# Redesigning a minibinder for an archaeal CRM domain

An aspartate stands out on one face of this archaeal CRM domain-containing protein, an acidic side chain set among leucines, an isoleucine and a proline. A 92-residue helical minibinder is modelled against that face. Every structure and binding effect described here is a computational prediction, with no measurement behind it.

Target: MMDKVVLGRLALDIPVSVQVGKNGISDALLKELGILLKKRKLIKVRLLRSFLGTSEKKETIEHLATVTQSQVVFARGNTFALYREKL

Starting binder: DEEEIKRFFLESYFEEDPEEALDLLESLIENYEEIARRARNRDRYYYYIRRMRRYVRYLRRNRGRISSEEARRILEEAVDSLIELIILRQSQ

A model of the two together, with the target as the first chain:
Amino acid sequence: MMDKVVLGRLALDIPVSVQVGKNGISDALLKELGILLKKRKLIKVRLLRSFLGTSEKKETIEHLATVTQSQVVFARGNTFALYREKL
Amino acid sequence: DEEEIKRFFLESYFEEDPEEALDLLESLIENYEEIARRARNRDRYYYYIRRMRRYVRYLRRNRGRISSEEARRILEEAVDSLIELIILRQSQ
Repeated sequence: MMDKVVLGRLALDIPVSVQVGKNGISDALLKELGILLKKRKLIKVRLLRSFLGTSEKKETIEHLATVTQSQVVFARGNTFALYREKL
Repeated sequence: DEEEIKRFFLESYFEEDPEEALDLLESLIENYEEIARRARNRDRYYYYIRRMRRYVRYLRRNRGRISSEEARRILEEAVDSLIELIILRQSQ
């Protein structure tokens, strides 16, 4: 809980690393997220309007956190941050 | 606030997993390098980025071979550099 607050604060100022667009949640996207989370642990993702026109924002964020075994530490507008601890 | 960030990294390093703490600091360095490459004041960013990286690398290379007091001092310097980067970014 306290770790999430600090992690969210740290995520405010980092740049977006991944964008989700018209191709949606593909296997390629999930592979990219996994690699980035393993390397960087804390990443910021933006959901583009071309994606959001057909999908629910809240559901997408929760889904991506679940399948990447990560924690949502920040969500603001169409941008959110994921943090993944080592196993 | 600044004290919460410092406490977070001290607890992560000394009470949880030092490698996790160092990995997160290195990830933040990479994020701030991306910001710096596009910034007008990039020399100010690189000053603190180089300090952070130097301290993180020192801690990795010397973990188990330096006292807890020295490690704490070095880690605090790394986190202080991170705090300066946060302040610099927020002033933009």

Each variant is compared with the baseline, the best design so far. Swaps are always in the binder.

## Asp1Leu, Leu24Ile and Gln90Ala

What comes of changing both ends of the binder along with helix 2?

Prediction: These swaps destabilize the complex. Leu1 rests against target Arg9, and Ile24 trades target Leu7 for Met2 and Tyr83. Ala90 cannot keep glutamine's hydrogen bond to target Asp13, and binder Arg89 loses its bond to that residue's backbone. Those losses may contribute.

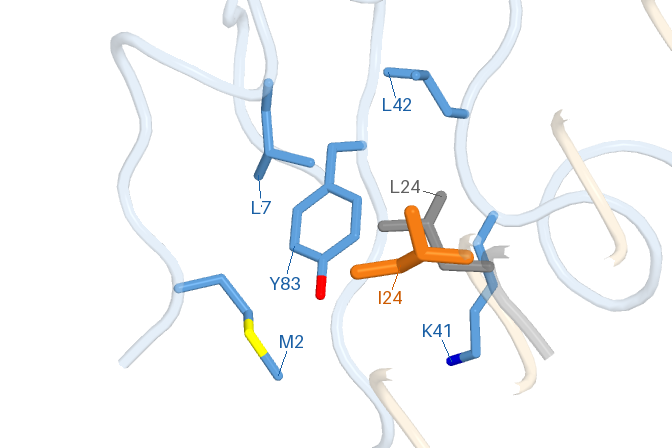
Leu24Ile near target Met2, Leu7 and Tyr83, with the old side chain gray, the new one orange and target residues blue. Dashes in these pictures mark polar contacts in a single prediction; the text counts only contacts that most of the models share.

## Glu4Val, Ser27Glu and Tyr32Arg

How does rearranging charge on helices 1 and 2 fare?

Prediction: The complex is destabilized, and the binder sits differently. Glu27 and Arg32 form salt bridges with target Arg40 and Asp13, respectively. However, Val4 forfeits the bridge to target Arg9, and Ser27's hydrogen bond to the target backbone disappears.

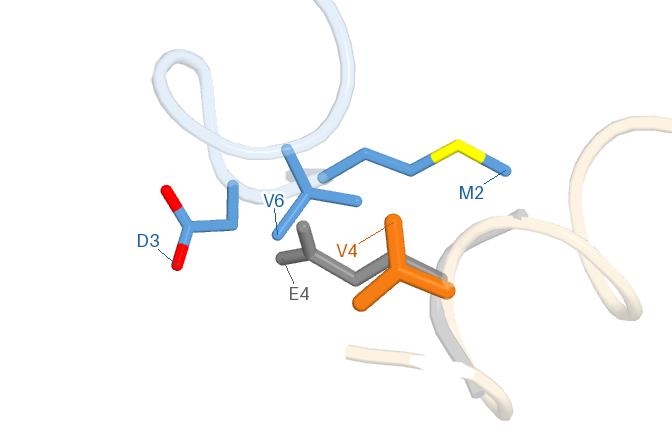
Glu4Val near target Met2, Asp3 and Val6, with the old binder overlaid on the new pose.

## Leu24Phe, Asn31Leu and Ile35Phe

What happens with larger or greasier side chains along helix 2?

Prediction: The trio greatly destabilizes the complex, leaving no reliable binding mode. In the baseline, Leu24 meets target Leu7, Asn31 meets Ile14 and Pro15, and Ile35 meets Pro15. Crowding is possible, but no single swap can be blamed.

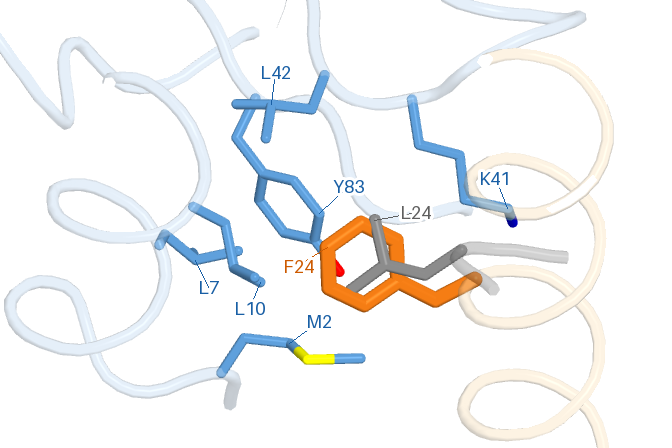
Leu24Phe near target Leu7, Leu10 and Leu42.

## Phe8His and Phe9His

How do histidines compare with the phenylalanines in helix 1?

Prediction: They sharply destabilize the complex, and the binder's placement becomes uncertain. Phe8 normally lies against target Asp3, Val6 and Leu7, and Phe9 against Leu10. Smaller, more polar rings probably suit this largely hydrophobic surface poorly.

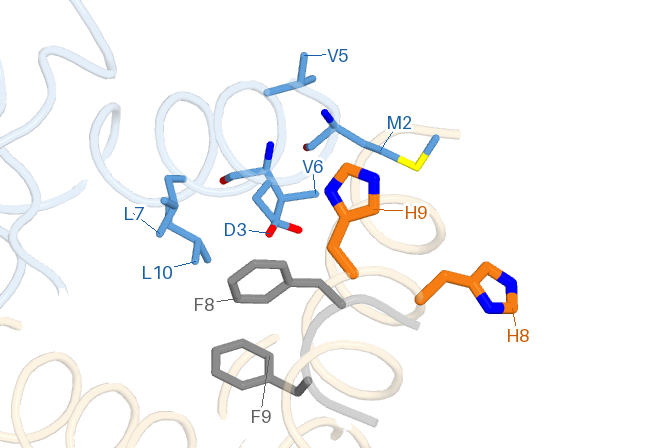
Phe8His and Phe9His near target Val6, Leu7 and Leu10, with the variant overlaid on the earlier pose.

## Arg89Lys

What does exchanging one basic residue for another in helix 4 do?

Prediction: Stability is essentially unchanged, and the baseline stays. Lys89 still touches target Asp13, but arginine's backbone hydrogen bond goes, as does the bond from binder Gln90. These bonds appear dispensable here.

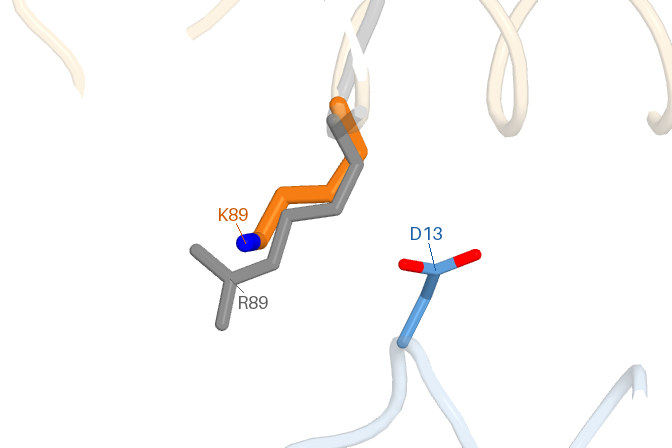
Arg89Lys beside target Asp13.

## Leu28Asn

What is the effect of an amide in the middle of helix 2?

Prediction: This swap alone greatly destabilizes the complex, and no dependable pose emerges. Leu28 nestles against target Leu10, a nonpolar contact that asparagine probably cannot replace.

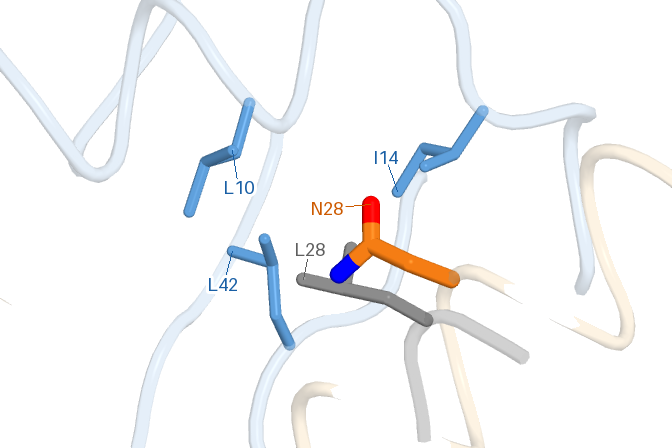
Leu28Asn near target Leu10, Ile14 and Leu42.

## Glu20Asn and Ile35Asp

Where does moving an acid along helix 2 lead?

Prediction: The pair destabilizes the complex. Asn20 hydrogen-bonds to target Tyr83 but gives up glutamate's salt bridge to Lys41 and its bond to the Lys86 backbone. Asp35 only grazes target Pro15, which isoleucine covered, and brings negative charge near target Asp13.

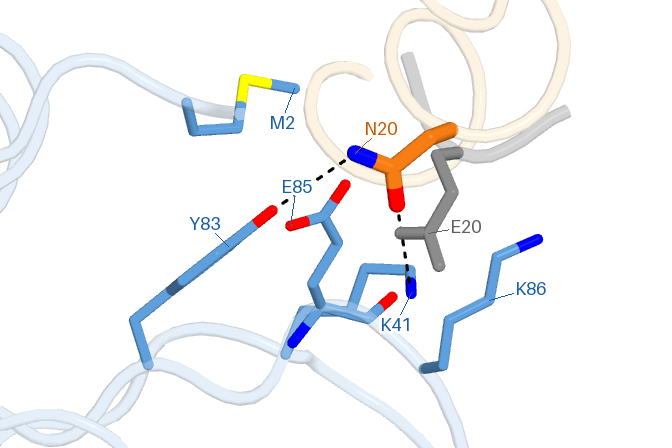
Glu20Asn near target Lys41, Tyr83 and Lys86.

## Gln90Ile

How does a branched hydrocarbon fare near the end of helix 4?

Prediction: It destabilizes the complex. Ile90 loses the hydrogen bond to target Asp13 and merely brushes Arg9, while binder Asp1 gains a salt bridge to that arginine. The same hydrogen bond vanishes harmlessly with Arg89Lys, so its loss is an incomplete explanation.

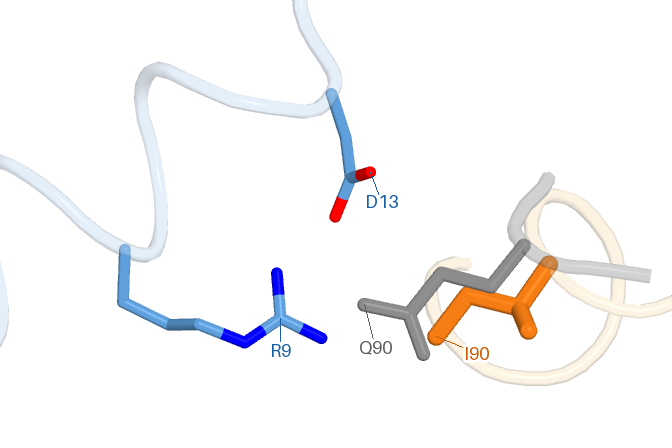
Gln90Ile near target Arg9 and Asp13.

## Phe9Met, Glu19Ile and Glu30Gln

What follows from replacing a ring in helix 1 and two acids in helix 2?

Prediction: The variant destabilizes the complex. Met9 fails to maintain phenylalanine's contact with target Leu10, and binder Glu4 loses its salt bridge to target Arg9. Both replaced glutamates have only marginal contacts, so helix 1 is the likelier source.

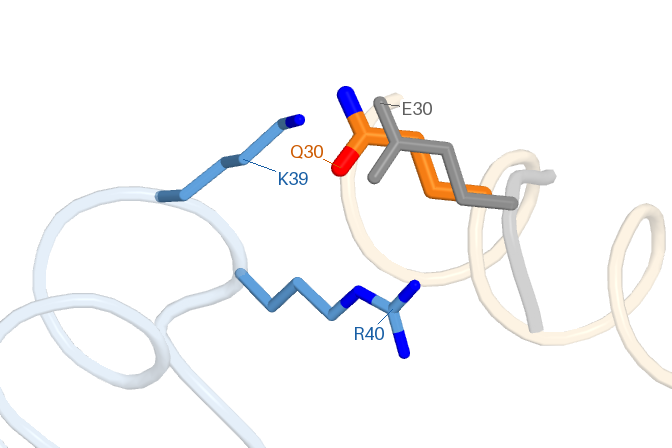
Glu30Gln near target Lys39 and Arg40.

## Leu24Asn and Ser27Asn

What do two asparagines a turn apart in helix 2 do?

Prediction: Severe destabilization follows, with no trustworthy pose. Leu24 ordinarily touches target Leu7, and Ser27 hydrogen-bonds to the backbone of target Arg40. Placing an amide against leucine may be costly, though neither swap is tested alone.

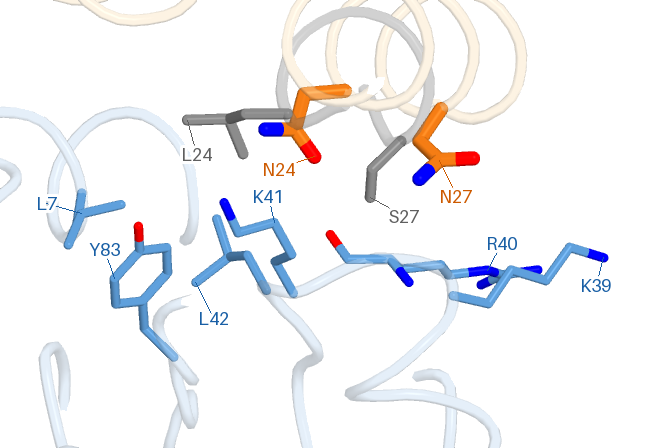
Leu24Asn and Ser27Asn near target Leu7, Arg40 and Leu42.

## Glu20Phe

What happens when a ring replaces an acid early in helix 2?

Prediction: The swap stabilizes the complex and sets a new baseline. Glutamate's polar links to target Lys41 and Lys86 give way to packing against Met2, Leu7, Lys41, Leu42 and Tyr83. The binder shifts: its Phe8 reaches target Leu10, its Asp17 takes over the Lys41 salt bridge, and its Ser27 leaves target Arg40. Filling this largely nonpolar pocket probably drives the gain.

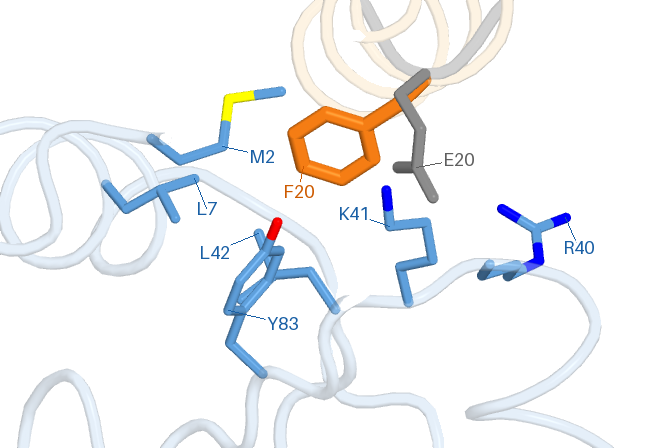
Glu20Phe among target Met2, Leu7, Lys41, Leu42 and Tyr83, with the old binder overlaid on the new pose.

## Leu28Lys

With Phe20 in place, how does a positive charge fare at position 28?

Prediction: It strongly destabilizes the complex. Leu28 now lies against target Asp13 and Ile14. Lysine instead makes a salt bridge to Asp13 and a hydrogen bond to the backbone of target Leu10, which apparently cannot repay the cost of partly burying a charge.

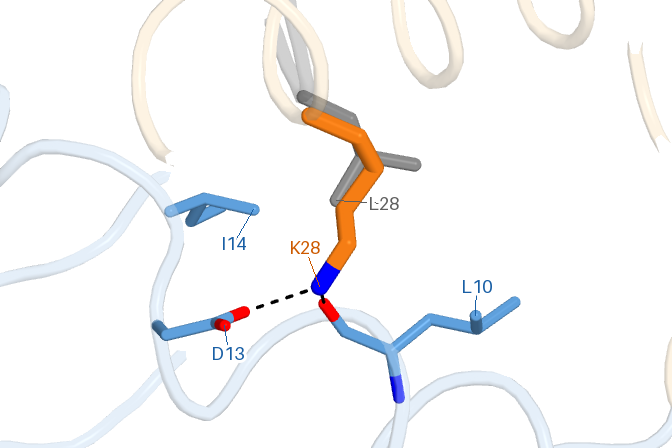
Leu28Lys near target Leu10, Asp13 and Ile14.

## Asp23Thr and Leu28Lys

What if that lysine comes with one less acid on helix 2?

Prediction: The complex is again far less stable than the baseline. Neither Asp23 nor Thr23 holds a steady target contact. Lys28 keeps its polar bonds and also lies against target Leu10, Asp13 and Ile14, so missing contact alone cannot explain its cost.

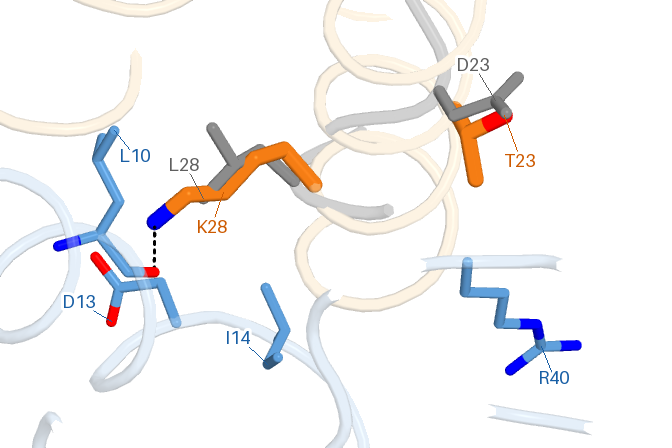
Leu28Lys and Asp23Thr, with target Leu10, Asp13, Ile14 and Arg40.

## Ser12Val and Ser27Gln

What comes of enlarging a serine in each of helices 1 and 2?

Prediction: Together they stabilize the complex, and both enter the baseline. Val12 touches target Met2 and Gln27 touches target Ile14, just as the serines do, though perhaps more snugly. Binder Glu11 and Glu16 gain hydrogen bonds to the backbone of target Met1 and Met2, respectively.

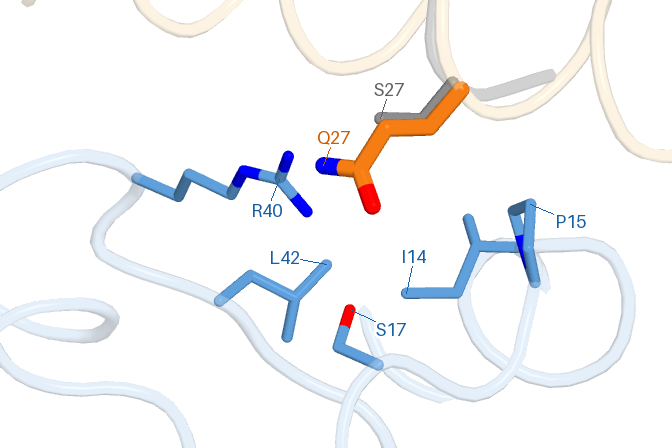
Ser27Gln near target Ile14, Pro15 and Arg40.

## Leu24Lys and Leu28Arg

How do basic residues compare with these helix 2 leucines?

Prediction: They destabilize the complex severely, and its arrangement becomes uncertain. Leu24 lightly touches target Leu7, Leu10, Ile14 and Leu42, while Leu28 meets Asp13 and Ile14. Such mostly hydrocarbon surroundings probably accommodate charges badly.

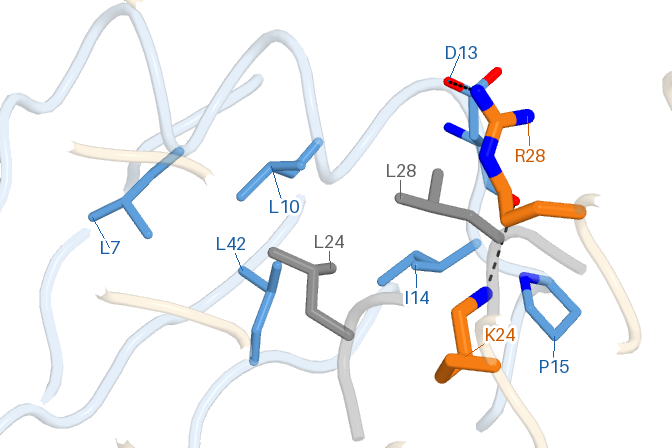
Leu24Lys and Leu28Arg near target Leu7, Leu10, Asp13 and Ile14.

## Glu4Lys and Asp17Arg

What does reversing charges in helix 1 and the following loop do?

Prediction: The reversals greatly destabilize the complex. Glu4's salt bridge to target Arg9 and Asp17's to target Lys41 both vanish, and the replacements hardly reach the target. Repulsion from those basic residues may add to the loss.

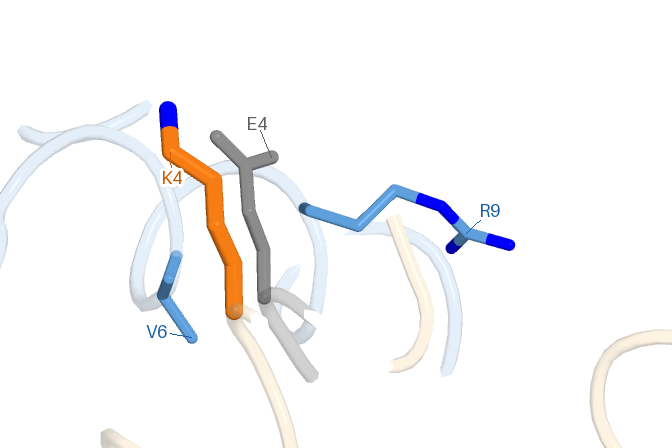
Glu4Lys near target Val6 and Arg9.

## Glu11Asn and Leu28Phe

How does an amide in helix 1 fare alongside a ring in helix 2?

Prediction: This variant is strongly destabilizing. Asn11 loses the hydrogen bond to the backbone of target Met1. Phe28 adds target Leu10 to leucine's contacts with Asp13 and Ile14. The ring may fit awkwardly, but the contacts do not explain so large a drop.

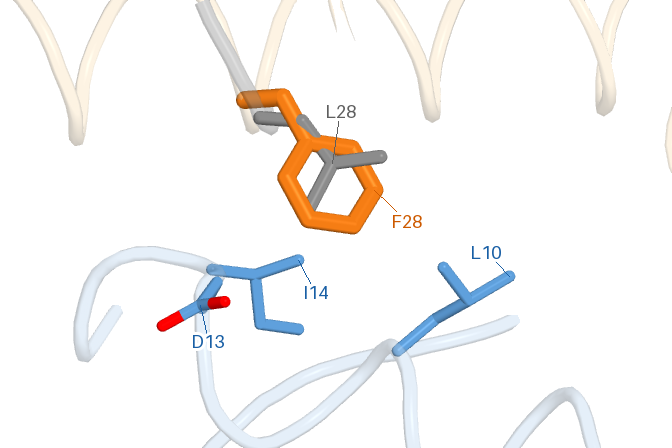
Leu28Phe near target Leu10, Asp13 and Ile14.

## Gln27Tyr, Asn31Tyr and Leu82Tyr

What is the effect of three tyrosines across helices 2 and 4?

Prediction: They stabilize the complex and are carried forward. Tyr27 keeps target Ile14 and adds packing and a backbone hydrogen bond at Arg40. Tyr31 loses asparagine's bond to the target Asp13 backbone but still covers Asp13, Ile14 and Pro15. Tyr82 presses on target Leu10, which leucine only skims, and hydrogen-bonds to Asp13. Binder Glu30 also gains a salt bridge to target Arg40. Tyrosine's ring and hydroxyl plausibly suit this mixed surface, though the credit cannot be divided.

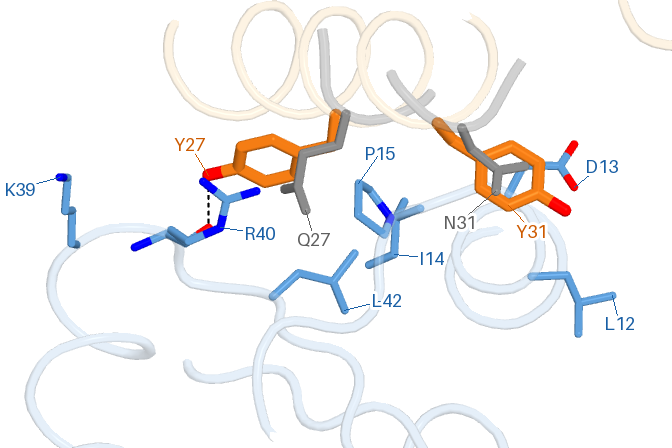
Gln27Tyr and Asn31Tyr near target Asp13, Ile14, Pro15 and Arg40.

## What the target wants

The best design combines Ser12Val, Glu20Phe, Ser27Tyr, Asn31Tyr and Leu82Tyr. It is predicted, with a confidently modelled interface, to form a far more stable complex than the starting binder.

Final binder: DEEEIKRFFLEVYFEEDPEFALDLLEYLIEYYEEIARRARNRDRYYYYIRRMRRYVRYLRRNRGRISSEEARRILEEAVDSYIELIILRQSQ

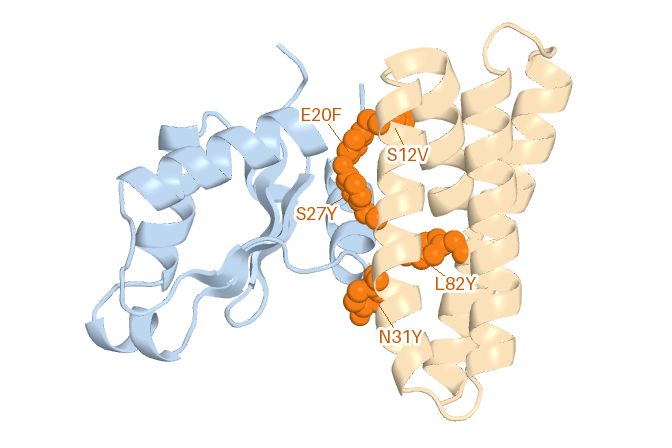
The final complex, with the target pale blue, the binder pale orange and side chains that differ from the start as orange spheres.

The predictions favor a hydrophobic center. Binder Phe20, the only gain traced to a single swap, fills the pocket around target Met2, Leu7, Leu42 and Tyr83. Binder Phe8 and Phe9 cover the target helix bearing Val6, Leu7 and Leu10, with Val12 against target Met2. Leucine remains the preferred choice at binder positions 24 and 28.

Around target Asp13, Ile14, Pro15 and Arg40, they favor tyrosines at binder positions 27, 31 and 82, as a group. At the rim, binder acids at 4, 17 and 30 pair with target Arg9, Lys41 and Arg40, respectively.

They disfavor reversing the charges at 4 and 17 together, weakening the helix 1 phenylalanines, and putting polar or charged groups in place of the central leucines, even when a salt bridge to target Asp13 results.